Interviewer: What surface does this minibinder cover on its target, a phage head-tail adapter protein from Bacillaceae?

The target is MGQQIFYFDEVFASFQVPFEAIKKSEGYRDHSNGGQWVPGADLPPETLEGIIVPLSNDDMRFDTQGRYTEKDRKLYLQHPQRLKKNDHIYFEGQDYRVFDVKNHGVYADFSVYIIKGIDKGGGGSP

The starting binder is DDYEYEKLEELKELFREYRRRRRDLDSELLEFLEEILEMFEDIFPDGGDDEDTYRVYDQFAKKFYKFILRVLEEERER

Predicted structure:
Amino acid sequence: MGQQIFYFDEVFASFQVPFEAIKKSEGYRDHSNGGQWVPGADLPPETLEGIIVPLSNDDMRFDTQGRYTEKDRKLYLQHPQRLKKNDHIYFEGQDYRVFDVKNHGVYADFSVYIIKGIDKGGGGSP
Amino acid sequence: DDYEYEKLEELKELFREYRRRRRDLDSELLEFLEEILEMFEDIFPDGGDDEDTYRVYDQFAKKFYKFILRVLEEERER
């Protein structure tokens, strides 16, 4: 009895908003240049839909490493839409980068992402 | 409508009780249940003073309460 997949269609239909994602191709190691890592390239933008909310006060207060700011967001994304760490997001004129992923595919049809706001959108972070 | 809000608060207390207990629950199910509680709190604004938000909250609670209760009851059977 492992088929307890719960579908959140009505929740997502009620609260999701469109945003643009720029995903990255796979990175590789460049053997012709001393084995340096070459990060993946940006893929064409695509429109996805998801629920984007501020981080909670508890998320901010228990962030003992100071990794989160008020610009950061939580994104709920219904499958089969998916993002990976370091994919880029544009939403309401702001740039974000996917920082963390939790996949809830065992019991549900969505994943949760932490996306960090980017002041210039062109930072050298991979 | 009062009935739905009472059931939602009861469900939140069930989540808190499960978090406090030392049980051999499926860790993925427990993490999923905690995520739903967080999602519910995330979707509704602080203060709860927007009447449109209040109506969306009521609709959300009706649909989610039954779903979460069903998940919790099925976990008991394992």

Designer: A largely aromatic patch, including target Phe6, Phe8, Phe15, Tyr76 and Tyr107, bordered by charged residues. The binder's second helix covers most of it, helped by the third. Every structure and binding outcome here is computed, and none is measured.

Interviewer: If built, would the K63R, F64L mutant bind better than the start?

Designer: Probably not; they are predicted to be even, so the start stays the current lead. Binder position 63 trades a glancing contact with target Glu10 for one with Tyr7, while 64 has no lasting contact either way.

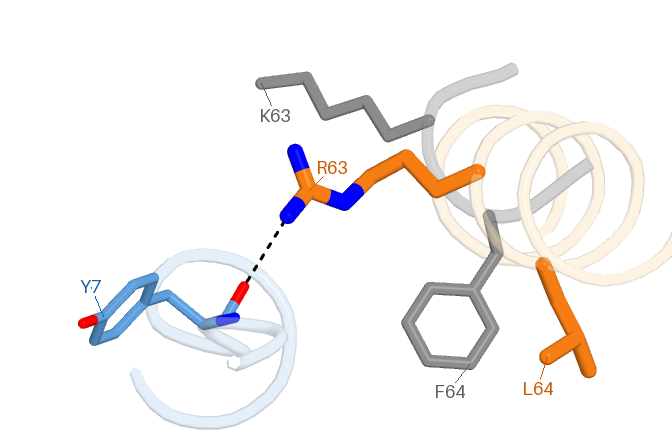
K63R and F64L near target Tyr7, with old side chains gray, new ones orange and target residues blue. Dashes in these pictures mark polar contacts in a single prediction; the text follows the consensus of the predictions, so the two can differ.

Interviewer: Tell me plainly whether Y18F with F67Y helps or harms binding.

Designer: It is predicted to help, and becomes the current lead. Binder Tyr67 keeps target Phe6 and adds Ile5, while Phe18 stays off the interface. Binder Glu35 also gains a salt bridge to target Lys102. Neither mutation can take sole credit.

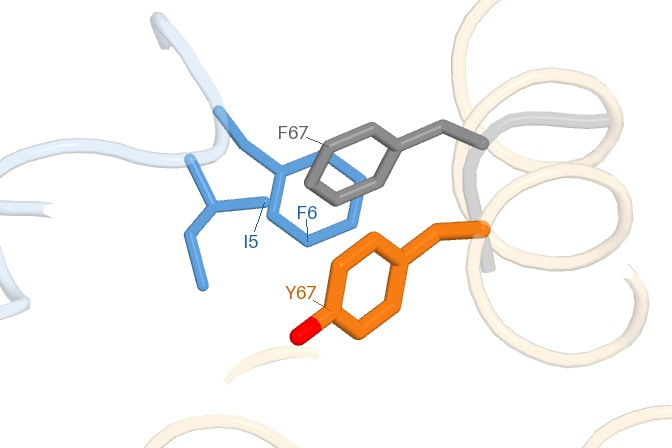
F67Y beside target Ile5 and Phe6.

Interviewer: True or false: F40I with F64M would outperform the current lead.

Designer: False, it is expected to bind worse. Neither new residue holds the target, and binder Ile36 and Phe60 lose target Phe6. The original rings may support those neighbours from within the binder.

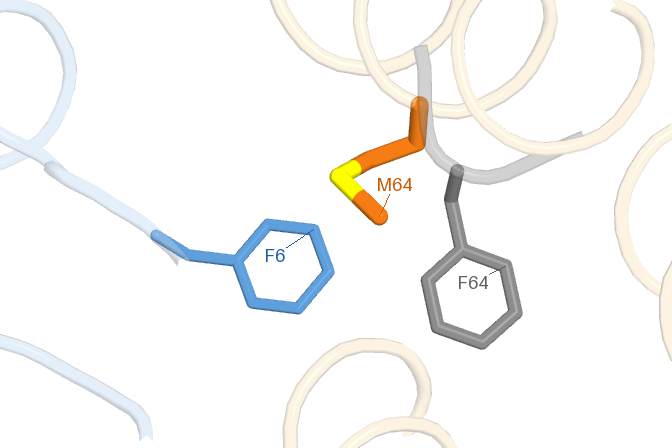
F64M near target Phe6.

Interviewer: Would an I36M mutant beat the current lead?

Designer: Most likely, by prediction, so it is carried forward. Binder Met36 touches target Phe6 and Phe8 as isoleucine does, while binder Phe32 gains target Phe110. An unbranched, flexible chain may let the helix settle among these rings.

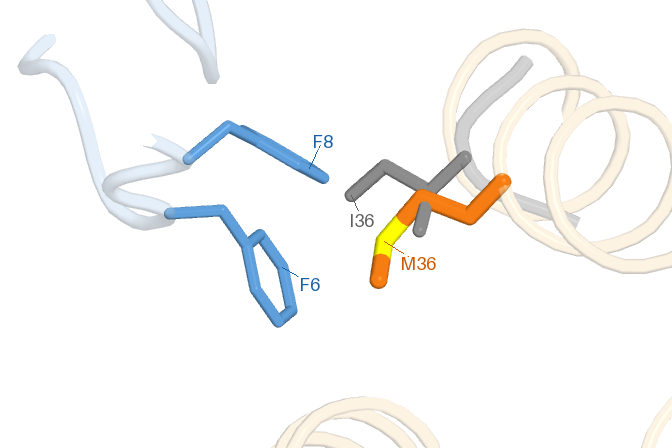
I36M beside target Phe6 and Phe8.

Interviewer: Does L29V help or harm?

Designer: It harms predicted binding greatly. Binder Leu29 rests against target Tyr107, but with valine no reliable complex emerges. Valine is shorter and less suited to helices, either of which might matter.

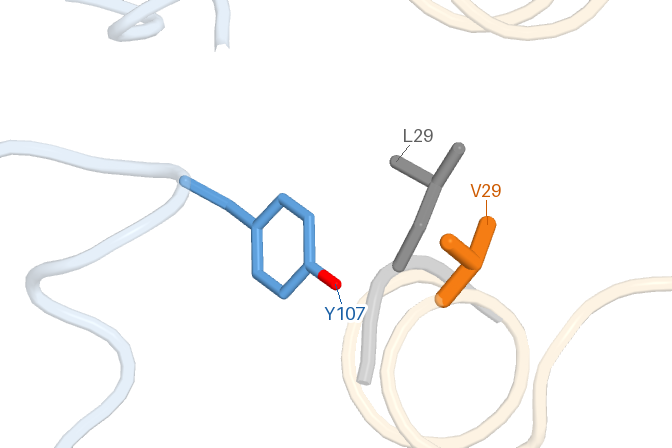
L29V near target Tyr107.

Interviewer: True or false: M39L with F60Y would bind better.

Designer: False, it is predicted to be far worse. Binder Leu39 keeps target Phe8 and Tyr76 but loses Phe12 and Phe110, perhaps lacking methionine's reach. Binder Tyr60 gains a hydrogen bond to the backbone of target Tyr7, without saving the pair.

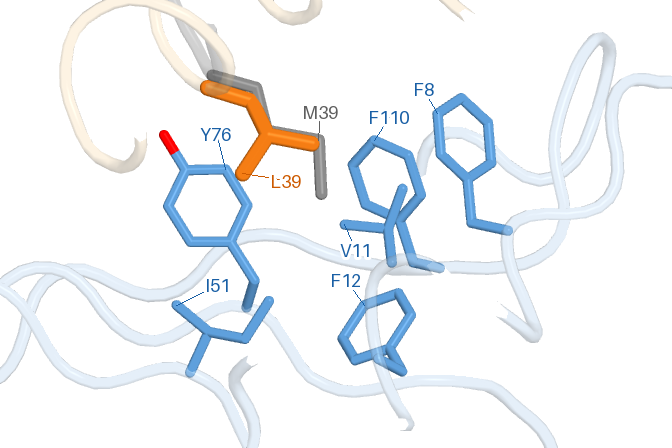
M39L among target Phe8, Phe12, Tyr76 and Phe110.

Interviewer: Assuming Y67A were built, would it win?

Designer: Probably not; its modelled binding falls short. Binder Ala67 still meets target Phe6 but loses Ile5, suggesting that a large side chain helps cover this loop.

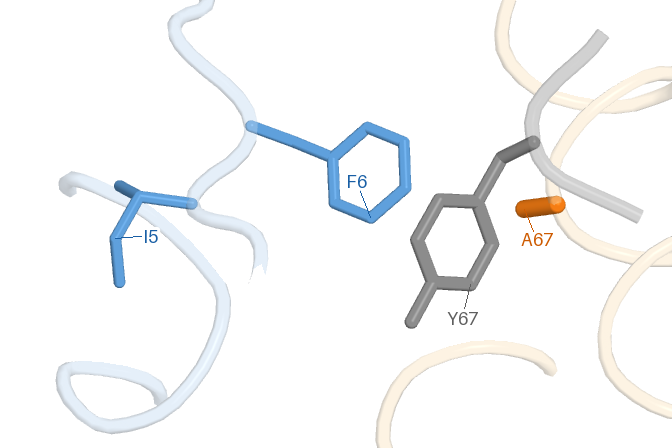
Y67A beside target Ile5 and Phe6.

Interviewer: Plainly, does D26F with R55E help or harm?

Designer: It harms, by prediction. The binder gives up Asp26's hydrogen bond to target Tyr107 and Arg55's salt bridge to target Glu10. Neither replacement finds a steady partner, and gains elsewhere apparently cannot compensate.

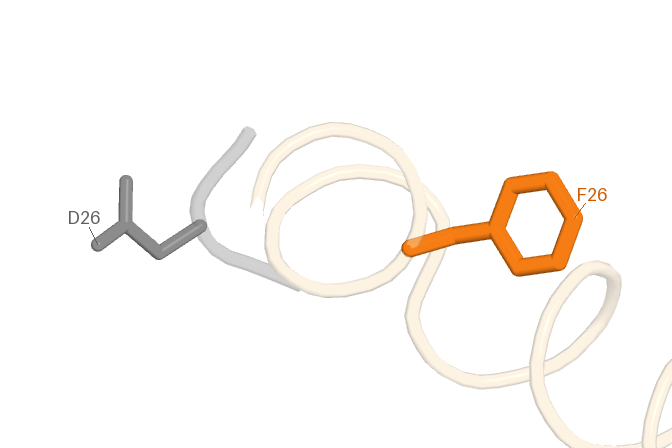
D26F, with no target residue close enough to draw.

Interviewer: True or false: F60Y alone would outperform the current lead.

Designer: False, it is computed to underperform. Binder Tyr60 keeps target Phe8 and bonds to Tyr7's backbone, but binder Met36 loses target Phe6, and binder Tyr67 loses target Ile5. Accommodating the hydroxyl may disturb the fit. The larger drop with M39L included suggests that leucine adds its own harm.

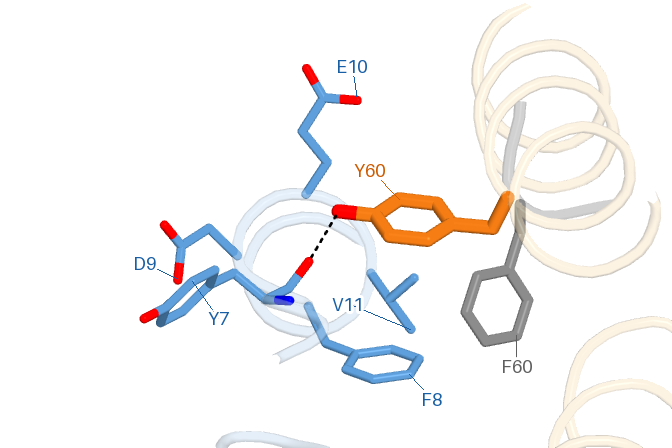
F60Y beside target Tyr7, Phe8, Glu10 and Val11.

Interviewer: Would an I43A mutant bind better?

Designer: Probably not; it is predicted to fall far short. Binder Ile43 nestles against target Phe15 and Ile51, whereas the mutant has no dependable placement. Alanine is probably too small to cover that hydrophobic spot.

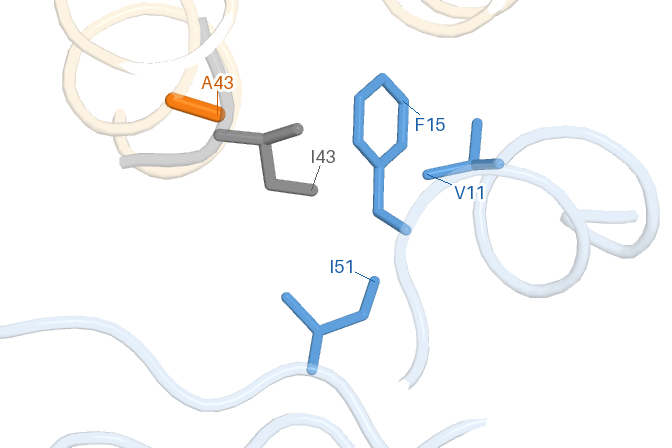
I43A overlaid on the earlier pose, near target Val11, Phe15 and Ile51.

Interviewer: Is M39F a help or a harm?

Designer: A large predicted harm. Binder Met39 fits among target Phe8, Phe12, Tyr76 and Phe110, and phenylalanine leaves the docking uncertain. A rigid ring may not follow the pocket's shape as methionine does.

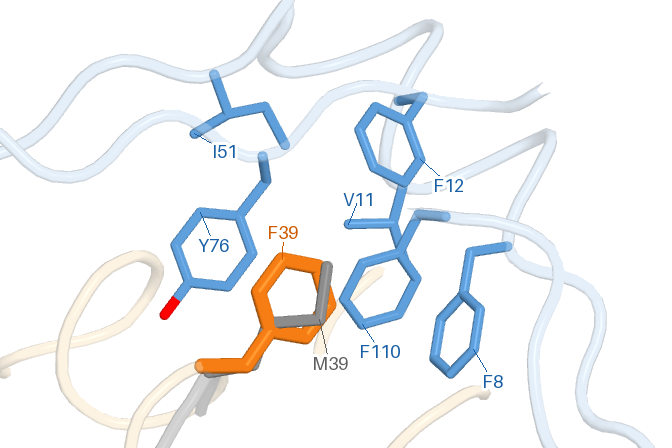
M39F among target Phe8, Phe12, Tyr76 and Phe110.

Interviewer: True or false: E35K with F60R would improve binding.

Designer: False, the prediction is far worse, with no trustworthy complex. Binder Glu35 normally lies against target His104, Phe110 and Val112, and binder Phe60 against target Phe8. Positive charge may suit neither site, but the effects cannot be separated.

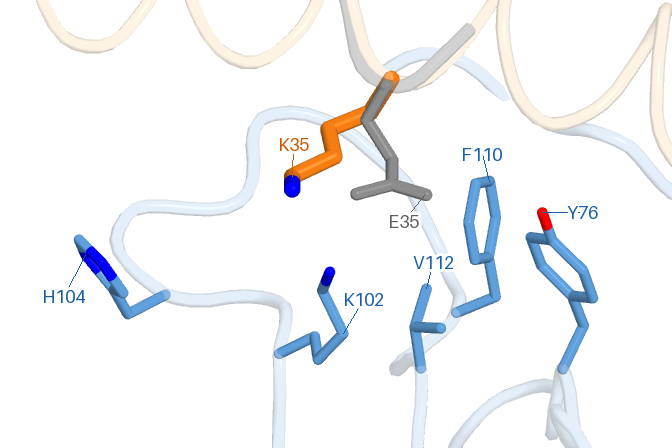
E35K near target Lys102, His104, Phe110 and Val112.

Interviewer: If built, would D42M with I43W beat the current lead?

Designer: Probably not; expected binding is far poorer, and the placement unresolved. Methionine cannot reproduce binder Asp42's salt bridge to target Lys74 or its hydrogen bond to target Tyr76. Tryptophan may also crowd target Phe15 and Ile51.

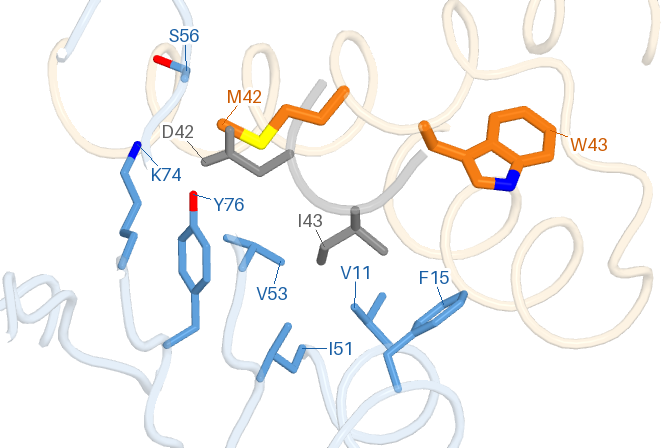
D42M and I43W overlaid on the earlier pose, near target Phe15, Ile51, Lys74 and Tyr76.

Interviewer: Tell me whether E28D with F64L helps or harms.

Designer: It harms modelled binding badly. Binder Glu28 lies along target Val106 and Tyr107, while the shorter aspartate only grazes Tyr107. Binder position 64 skims target Phe6 either way, and binder Met36 loses that ring. Lost reach may contribute, though neither mutation is isolated.

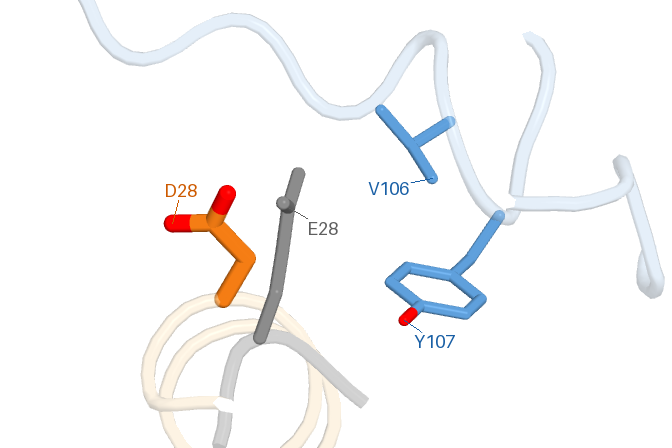
E28D near target Val106 and Tyr107.

Interviewer: True or false: I43M with F60Y would come out ahead.

Designer: False, it is predicted to bind worse. Binder Met43 keeps target Phe15 and Ile51 and adds Val11. Binder Tyr60 stays on target Phe8, but binder Tyr67 loses target Ile5. F60Y also loses alone, so methionine need not be at fault.

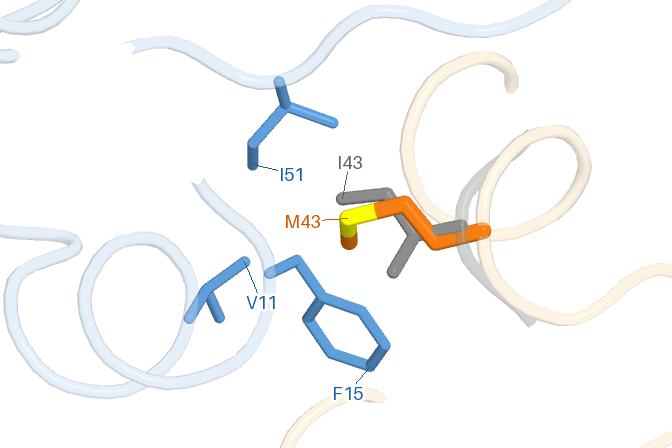
I43M beside target Val11, Phe15 and Ile51.

Interviewer: Assuming I43L with D46I were built, would it bind better?

Designer: Most likely, by a large predicted margin, and it becomes the current lead. Binder Leu43 keeps target Phe15 and Ile51 and adds Val11. Binder Ile46 meets target Phe15 and Val53, where aspartate has no steady partner. Together they seem to extend the hydrophobic interface, though their shares are unknown.

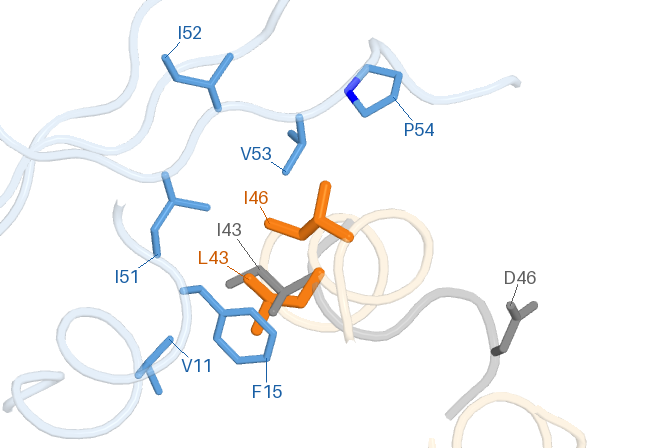
I43L and D46I beside target Val11, Phe15, Ile51 and Val53.

Interviewer: Does E28Q with T53L help or harm?

Designer: It harms greatly, by prediction. Binder position 28 lets go of target Val106 and Tyr107. Binder Leu53 presses against target Phe15, which threonine only brushes, but binder Leu43 loses target Val11. Glutamine matches glutamate's length, so reach alone cannot explain both mutants at 28.

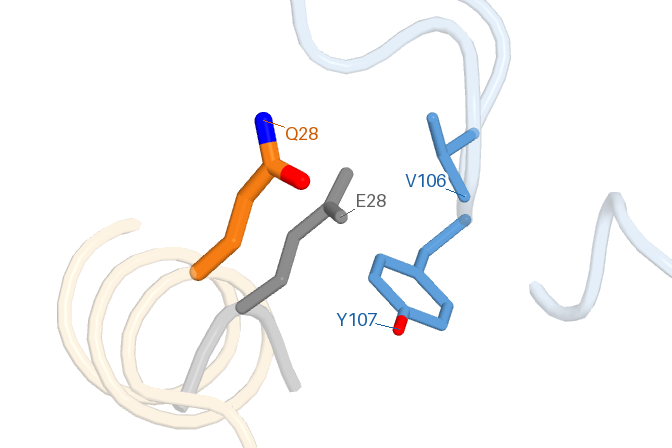
E28Q near target Val106 and Tyr107.

Interviewer: Which design is best overall?

Designer: The one carrying Y18F, I36M, I43L, D46I and F67Y. It is predicted to bind far better than the start, with a confidently modelled interface.

Its sequence is DDYEYEKLEELKELFREFRRRRRDLDSELLEFLEEMLEMFEDLFPIGGDDEDTYRVYDQFAKKFYKYILRVLEEERER

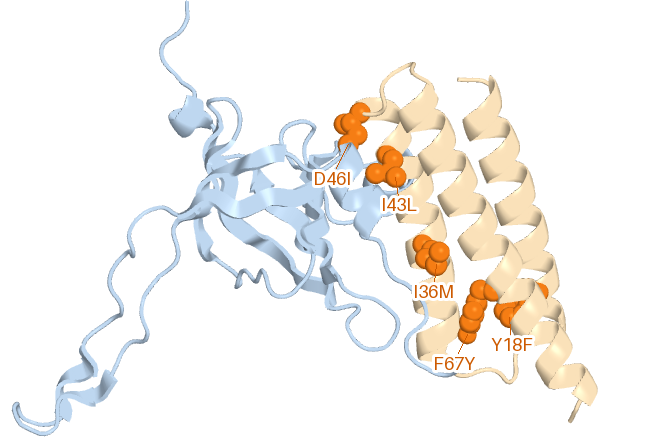
The final complex, with the target pale blue, the binder pale orange and side chains that differ from the start as orange spheres.

Interviewer: What does this target want from a binder?

Designer: The predictions favor a closely fitted hydrophobic stripe along the binder's second helix: Leu29 and Phe32 at target Tyr107, flexible methionines at 36 and 39 among the aromatic rings, and Leu43 with Ile46 over target Phe15. On the binder's third helix, they favor Phe60 and a large ring at 67.

Around that stripe, they favor keeping binder Asp26, Glu28, Glu35, Asp42 and Arg55, though that evidence comes from paired mutations. They argue against shrinking binder positions 29, 43 or 67, putting leucine or phenylalanine at 39, or adding a hydroxyl at 60, where a new hydrogen bond comes with lost packing nearby.